# Fitting a minibinder to a Pseudomonas acyl carrier protein

The site on this acyl carrier protein, from the Pseudomonas syringae group, poses a problem of mixed chemistry. Methionines, prolines and other nonpolar side chains lie beside glutamate, arginine, histidine and glutamine, so a binder that covers the greasy surface also risks stripping water from polar groups. All structures and binding effects here come from computation rather than measurement, and they may be mistaken.

Target sequence: MNREAIKQKVFDALGIILVDKSVIDEGATFSELFLEDDDVENLFISLEEAFDLTFPRPIKQQAIDNASEFSLHMIVELVVMMGKETQSREEKDEKRKRKPGLQH

Starting minibinder, 93 residues: SKRRAQRKIDQAYMIVLNTLALMSDDDDKEKAELRVLSDRLEAVSNGFNEEFADPGYNDEGLLESFAQQAVSIGKELQVVIEKVKALAAARAN

This is the structural model for those sequences.
Amino acid sequence: MNREAIKQKVFDALGIILVDKSVIDEGATFSELFLEDDDVENLFISLEEAFDLTFPRPIKQQAIDNASEFSLHMIVELVVMMGKETQSREEKDEKRKRKPGLQH
Amino acid sequence: SKRRAQRKIDQAYMIVLNTLALMSDDDDKEKAELRVLSDRLEAVSNGFNEEFADPGYNDEGLLESFAQQAVSIGKELQVVIEKVKALAAARAN
């Protein structure tokens, strides 16, 4: 999935939380969007489901503790970095890659 | 202690986040470097959480090992963020 598609999915998830989608801008911080702690938690839950990711707890805690410094740009870039972008048949070899057999 | 190891992991993640805030679409090399370090940091964080999920378990040698891994990754992250800061400054001119 390319960056623009990721950005759109992030904005869509946030649009469910916010009544006024017109304030959604990549430069906006969580504080500028008036996200309460529960809103931030719900946003991360939605993003984890949408992208099949698990964000590290320290990152989620940072977003709650420092909402004025956590922007939508950072979220988009974080998802891009963690998503391992394989939106096409990238030959990335990420495919059917699992540990075979028993672990002894 | 567990608090010290967690603090070092948190500090490294703060550098990751600060670096992401400064990056542009054109910083492909630095994005690749950041991704490698972030993957390593995630492995450290996941390992720490797994090993110390039980409240009664305490292994100071292992705790220090996790703390030192986080510090080492943090030093490498500091190099990356300095590169990204220089690139961001160049764009502002």
């Amino acid at each position: 999935m390319n960056r623009e598609a990721i950005k759109q999915k992030v904005f869509d998830a946030l649009g469910i939380i916010l009544v006024d989608k017109s304030v959604i801008d990549e430069g906006a911080t969580f504080s500028e969007l008036f996200l309460e702690d529960d809103d931030v938690e719900n946003l991360f839950i939605s993003l984890e489901e949408a992208f099949d990711l698990t964000f590290p707890r320290p990152i989620k805690q940072q977003a709650i503790d420092n909402a004025s410094e956590f922007s939508l740009h950072m979220i988009v870039e974080l998802v891009v970095m963690m998503g391992k972008e394989t939106q096409s048949r990238e030959e990335k070899d990420e495919k059917r890659k699992r540990k075979p057999g028993l672990q002894h | 202690s567990k608090r010290r190891a967690q603090r070092k992991i948190d500090q490294a993640y703060m550098i990751v986040l600060n670096t992401l805030a400064l990056m542009s679409d054109d910083d492909d090399k630095e994005k690749a470097e950041l991704r490698v370090l972030s993957d390593r940091l995630e492995a450290v964080s996941n390992g720490f959480n797994e090993e110390f999920a039980d409240p009664g378990y305490n292994d100071e040698g292992l705790l220090e090992s996790f703390a030192q891994q986080a510090v080492s990754i943090g030093k490498e992250l500091q190099v990356v963020i300095e590169k990204v800061k220089a690139l961001a400054a160049a764009r502002a001119n």

The binder meets the site with its first two helices and the loop between them. Helix 1 runs from the target's Pro56 and Ile59 toward Met74 and Leu78, the loop lies near its Arg3 and His73, and helix 2 passes over its Met81. Each mutant is made from the running best and compared with it.

## L20S and E42V

Together, L20S and E42V are a large predicted regression from the starting design, which remains the running best. Leu20 in helix 1 rests against the target's Glu77, Leu78 and Met81, while Glu42 in helix 2 only grazes target Thr54. The mutant cannot be placed reliably on the target. Losing leucine's nonpolar bulk is the likelier cause, though the two mutations are not separated.

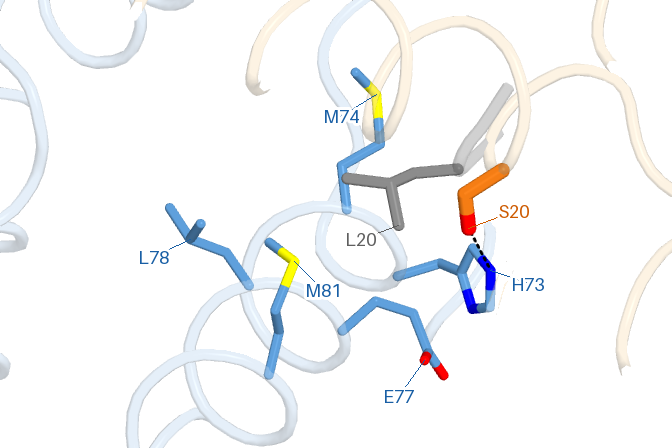
L20S, with the old side chain in gray, the new one in orange, and the target's His73, Met74, Glu77, Leu78 and Met81 in blue. These views use one predicted model apiece and draw its polar contacts as dashes; some don't hold up in repeat predictions, and the text doesn't count them.

## S38Y

My read on S38Y is a gain in predicted affinity, and it is carried forward. Ser38 in helix 2 touches only the target's Met81, whereas tyrosine also reaches Pro56, Ile59 and Met82. A hydrogen bond from binder Asn49 to target Arg57 disappears. This nonpolar patch probably suits a ring better than a small hydroxyl side chain.

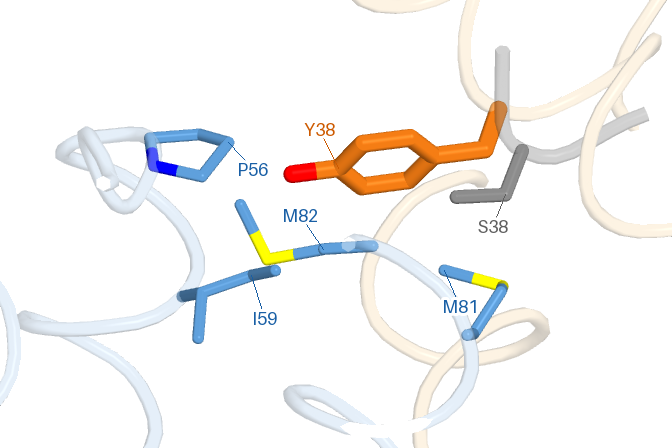
S38Y beside the target's Pro56, Ile59, Met81 and Met82.

## Y38V

The bottom line on Y38V is improved binding in the model, so valine replaces tyrosine in the running best. Val38 keeps only the contact with target Met81, but binder Met14 now meets target Gln62, and binder Lys31 settles against target Val80 and Met81. A compact nonpolar residue may suit the patch while letting the rest of the binder sit closer.

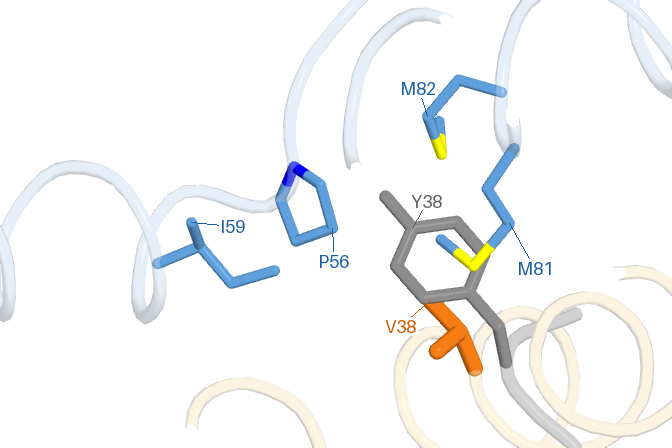
Y38V with the target's Pro56, Ile59, Met81 and Met82.

## D25P

D25P is a predicted improvement on the running best and is kept. Both aspartate and proline at this loop position lie against the target's Arg3, so the contacts alone do not explain the gain. In the starting design, Asp25 forms a salt bridge with Arg3 but also sits near the like-charged target Glu77. Proline may help by removing that charge or by stiffening the loop.

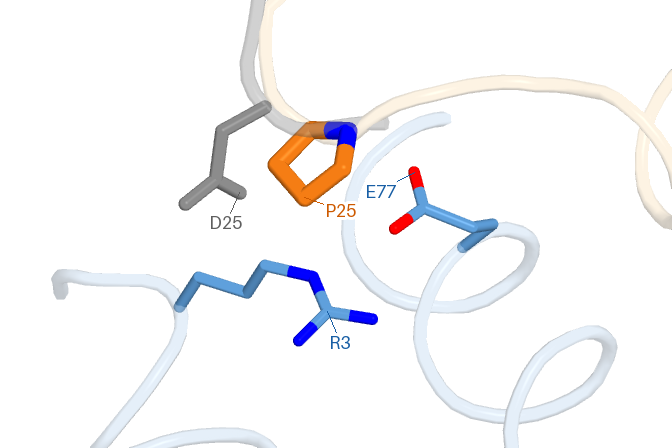
D25P near the target's Arg3 and Glu77.

## A21F

I read A21F as a large loss in predicted affinity, and alanine stays. This helix 1 position touches the target's Met74 before and after, so the much bigger ring finds no new partner. The helix probably approaches too closely here to leave room for a phenyl group.

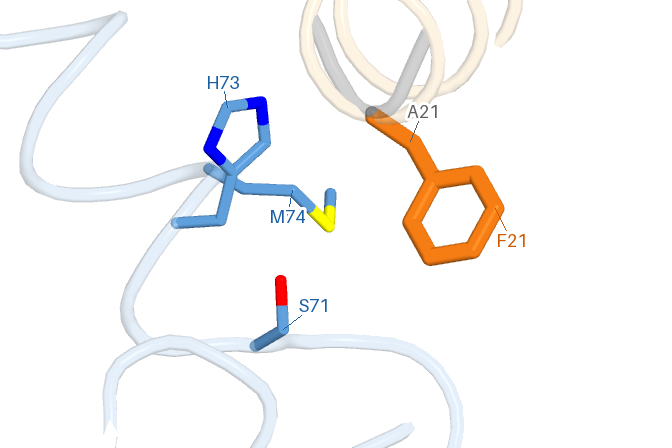
A21F beside the target's Ser71, His73 and Met74.

## S24R

The verdict on S24R is poorer predicted binding, and it is dropped. Ser24 in the loop brushes the target's Glu77, and arginine makes only glancing contact with Glu77 and His73. No salt bridge forms despite the opposite charges, so the long, flexible side chain appears to bring little in return for replacing serine.

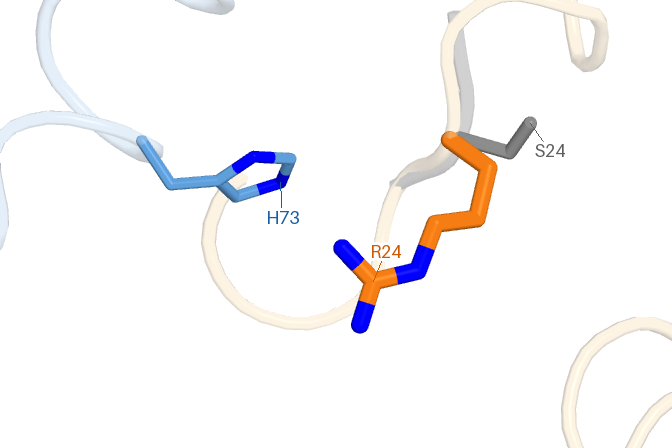
S24R near the target's His73.

## L20T and E42I

L20T with E42I is a large computed regression, and neither is kept. Leu20 lies against the target's Glu77 and Leu78, which the shorter, more polar threonine merely skims. Glu42 rests on target Pro56, whereas isoleucine only grazes Met82.

The binder also shifts. Its Asp10 and Met14 meet target Pro58, while its Tyr13 leaves Pro58 and Ile59 and its Pro25 leaves Arg3. This fits an anchoring role for Leu20, although position 42 again changes alongside it.

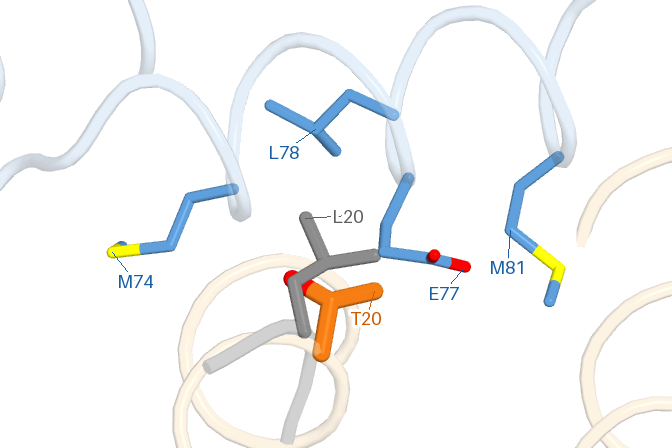
L20T among the target's Met74, Glu77, Leu78 and Met81.

## L17F and P25Y

My read on L17F with P25Y is a loss in modelled affinity, so the running best stands. Leu17 in helix 1 contacts the target's Ile59, Gln62, Phe70 and Met74. Phenylalanine gives up Ile59 and extends toward the polar Asn66 and Glu69, while Tyr25 meets target Arg3 as proline does. Binder Tyr13 also loses target Pro56, and binder Met14 loses Gln62. An ill-fitting ring, a looser loop or both could be responsible.

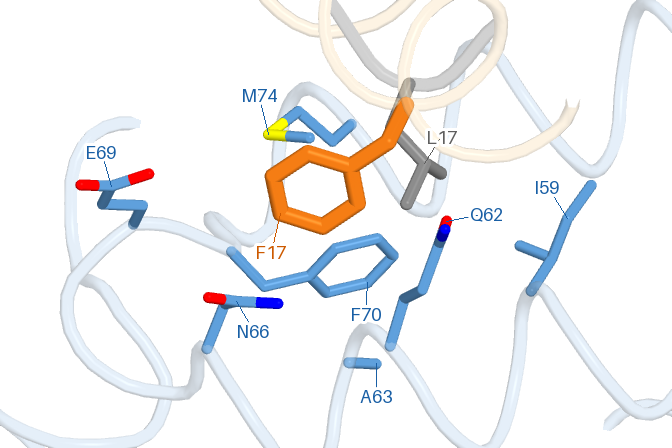
L17F with target residues including Ile59, Gln62, Asn66, Glu69, Phe70 and Met74.

## S24E and K31R

The bottom line on S24E with K31R is that predicted binding is essentially unaffected, and neither is adopted. Glu24, like serine, hardly reaches the target's Glu77. In helix 2, Arg31 preserves lysine's salt bridge to Glu77 and its contacts with target Val80 and Met81, but brings positive charge near target Arg3. Binder Met23 gains contact with Glu77. Small gains and costs may cancel.

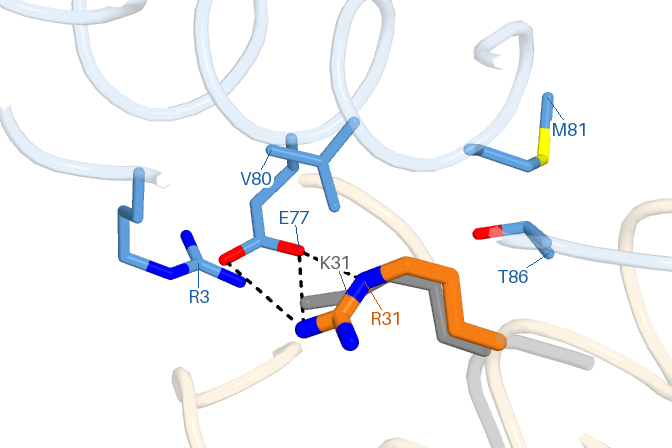
K31R beside the target's Arg3, Glu77, Val80, Met81 and Thr86.

## L17V

L17V brings no real predicted change from the running best, so leucine is retained. Valine still touches the target's Ile59 and Phe70 but falls short of Gln62 and Met74. The contacts it keeps may be the more useful ones, and a smaller aliphatic side chain seems able to supply them.

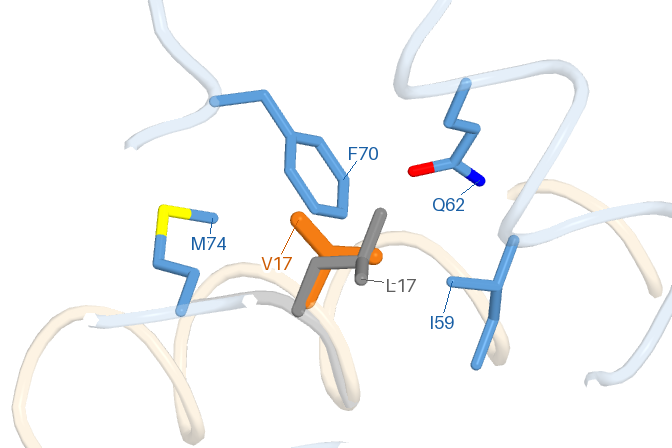
L17V with the target's Ile59, Gln62, Phe70 and Met74.

## R35N

R35N reads as a loss in expected affinity, and arginine stays. From helix 2, Arg35 hydrogen bonds to the backbone of the target's Met81, Met82 and Gly83, and lies along Met81, Met82 and Thr86. Asparagine retains only the hydrogen bond and contact with Met81. It probably lacks the reach and the spread of donors to serve this run of backbone carbonyls.

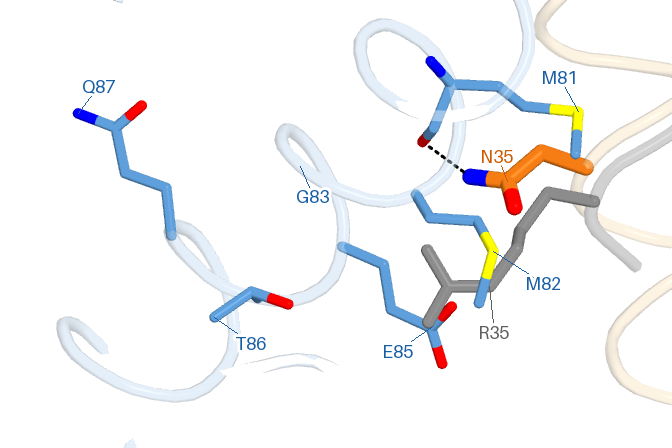
R35N near the target's Met81, Met82, Gly83, Glu85, Thr86 and Gln87.

## K31M

On balance, K31M leaves computed binding about the same and is not carried forward. Methionine loses the salt bridge to the target's Glu77 but still lies against Glu77, Val80 and Met81. Binder Val16 and Leu20 gain contact with Met81, and binder Met23 with Glu77. The added packing may offset the missing charge pair, and lysine's hydrocarbon stem may account for much of its value.

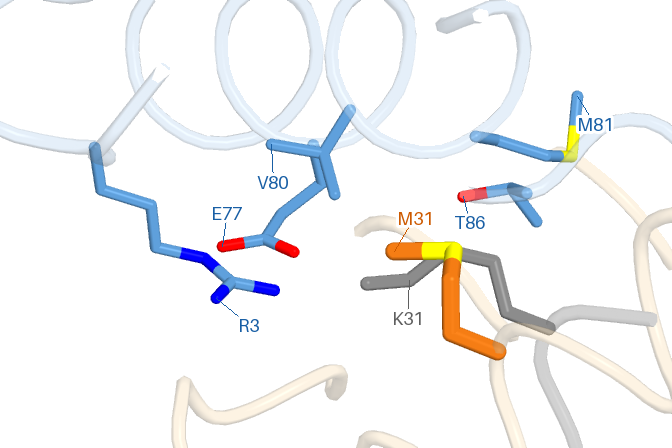
K31M among the target's Arg3, Glu77, Val80, Met81 and Thr86.

## M14S and M23T

M14S with M23T is a predicted improvement and becomes the running best. In the loop, Thr23 keeps methionine's backbone hydrogen bond to the target's His73 and adds a hydrogen bond to Glu77. In helix 1, Ser14 largely withdraws from target Gln62, which now has a backbone hydrogen bond with binder Asp10. Binder Leu20 also gains contact with target Met81, and binder Lys31 with Glu77. The new polar bonds plausibly help, but neither mutation can be credited alone.

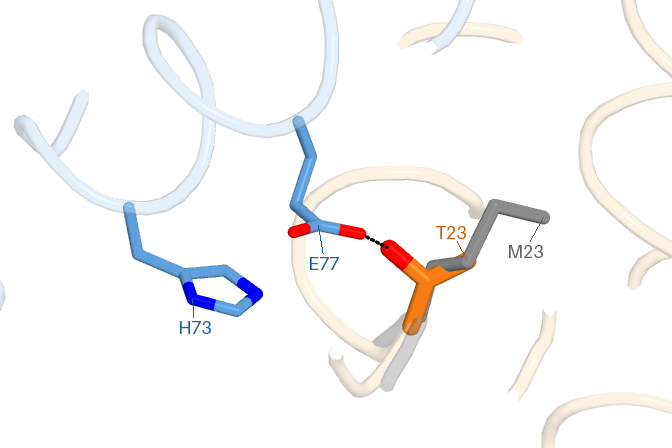
M23T beside the target's His73 and Glu77.

## L34Q and R35M

My read on L34Q with R35M is a steep loss in predicted affinity, and both are discarded. Leu34 in helix 2 covers the target's Met81, while Arg35 bonds to the backbone of Met81 and Met82 and extends to Thr86 and Gln87. No dependable bound arrangement emerges for the mutant. Glutamine makes a nonpolar contact polar and methionine removes hydrogen bond donors, so either could contribute.

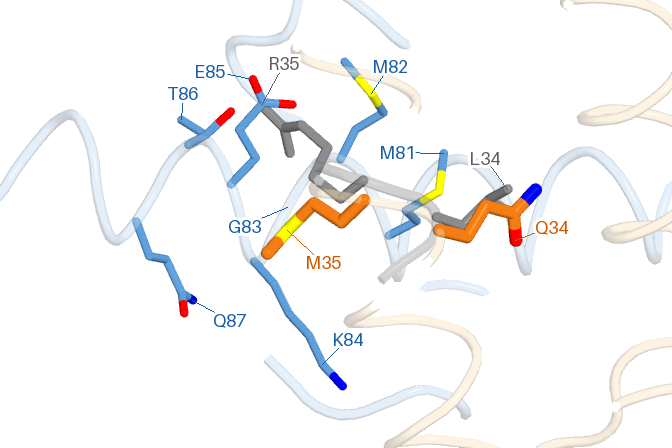
L34Q and R35M along the target's stretch from Met81 to Gln87.

## L34N

The verdict on L34N is far poorer modelled binding, so leucine stays. Leu34's only partner is the target's Met81, yet with asparagine here the binder's placement becomes uncertain, even though Arg35 is intact. Position 34 therefore matters in its own right. Leucine probably shields the methionine from water, and it may also support helix 2 better than asparagine does.

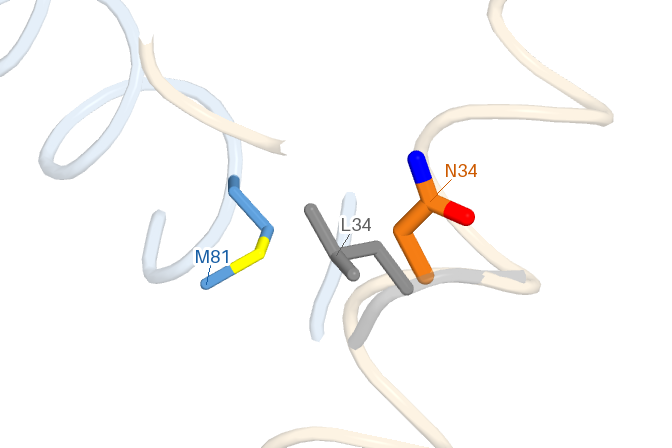
L34N laid onto the earlier design's pose, beside the target's Met81.

## K31R

K31R alone is a predicted regression from the running best, and lysine is retained. Arginine keeps the salt bridge to the target's Glu77 and the contacts with Val80 and Met81, but loses lysine's close packing against Glu77. Binder Thr23 gains packing there, while binder Leu20 loses Met81. The broader head group may disturb the local fit. The earlier neutral result includes S24E and precedes M14S and M23T, so the effect seems to depend on context.

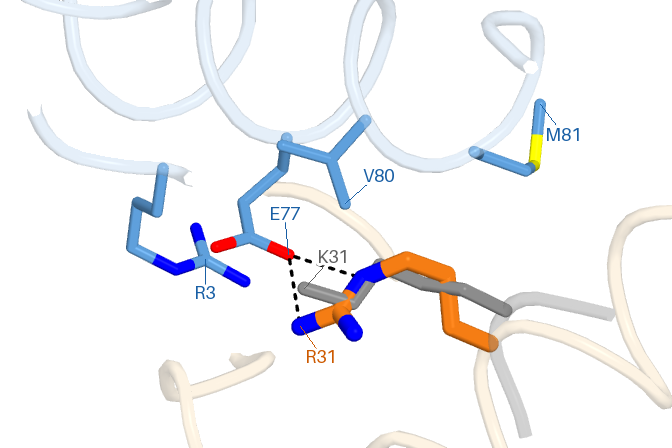
K31R with the target's Arg3, Glu77, Val80 and Met81.

## V36D

I read V36D as a large drop in computed affinity, and it is not kept. Neither residue at this helix 2 position makes lasting contact with the target, though binder Lys31 loses its packing against target Glu77 and Val80. Direct contacts do not explain so large an effect. Aspartate is charged and a poor helix former, so it may unsettle the binder's own structure.

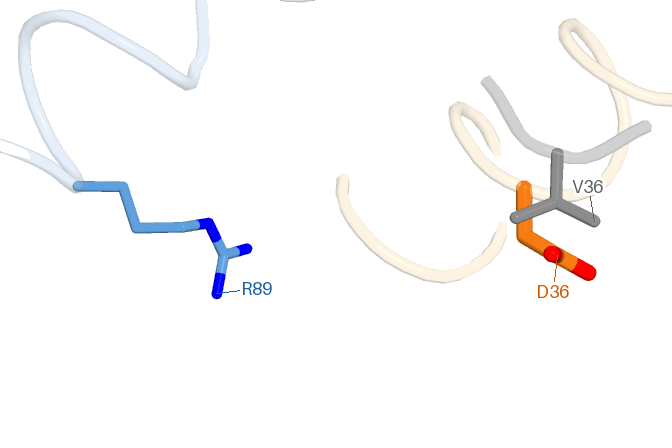
V36D shown with the target's Arg89.

## L17Y

The bottom line on L17Y is much poorer predicted binding, and leucine stays. Leu17 here touches the target's Ile59, Gln62 and Phe70, and tyrosine trades Ile59 for Met74. Binder Val16 picks up Ile59, but binder Asp10 loses its backbone hydrogen bond with Gln62, and binder Leu20 loses both its backbone hydrogen bond to target His73 and its contact with Met81. As may happen with phenylalanine, the ring seems to displace helix 1.

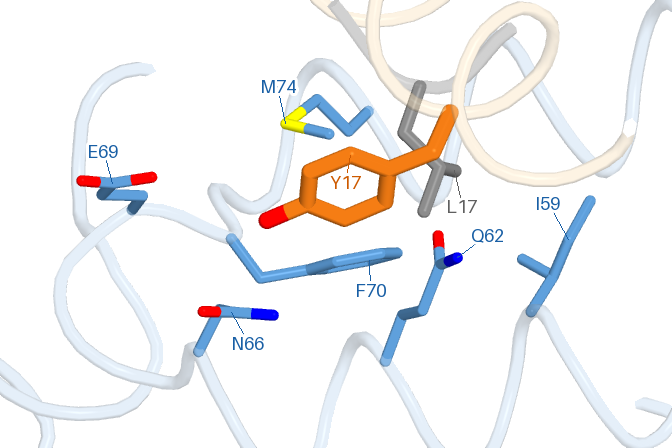
L17Y among the target's Ile59, Gln62, Asn66, Glu69, Phe70 and Met74.

## The resulting design

The best design overall carries M14S, M23T, D25P and S38V. It is predicted to bind far better than the start, and its interface is modelled with confidence.

Final sequence: SKRRAQRKIDQAYSIVLNTLALTSPDDDKEKAELRVLVDRLEAVSNGFNEEFADPGYNDEGLLESFAQQAVSIGKELQVVIEKVKALAAARAN

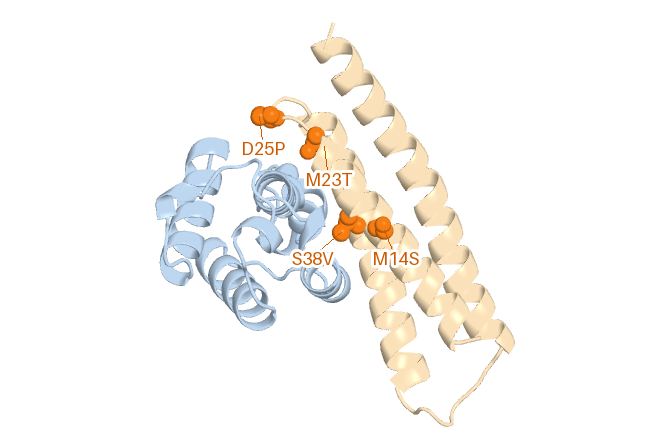
The whole final complex, with the target in pale blue, the binder in pale orange and the side chains that differ from the start as orange spheres.

## What this target wants from a binder

The predictions favor aliphatic side chains around the target's Met81. Binder Leu34 has the most direct support, and Leu20 appears important too, though it is only ever changed together with Glu42. At position 38, valine does better than tyrosine, which does better than serine. In helix 1, position 17 accepts leucine or valine against target Ile59 and Phe70, and position 21 favors alanine over a bulky ring. Binder Tyr13 covers target Pro56, Pro58 and Ile59, but no replacement is tested.

Around that core, the models favor polar groups of the right reach. Binder Arg35 serves the target backbone at Met81 and Met82, while position 31 takes a long, slender lysine or methionine across target Glu77, Val80 and Met81. The loop does best with Pro25, and with Thr23 bonding to target His73 and Glu77, a gain seen only in combination with Ser14.

The predictions argue against aromatic rings at binder positions 17 and 21, polar replacements for the leucines at 20 and 34, a short side chain at 35, and aspartate at 36. Arginine is also disfavored at 24 and, in the final design, at 31, despite the target's negative charge nearby.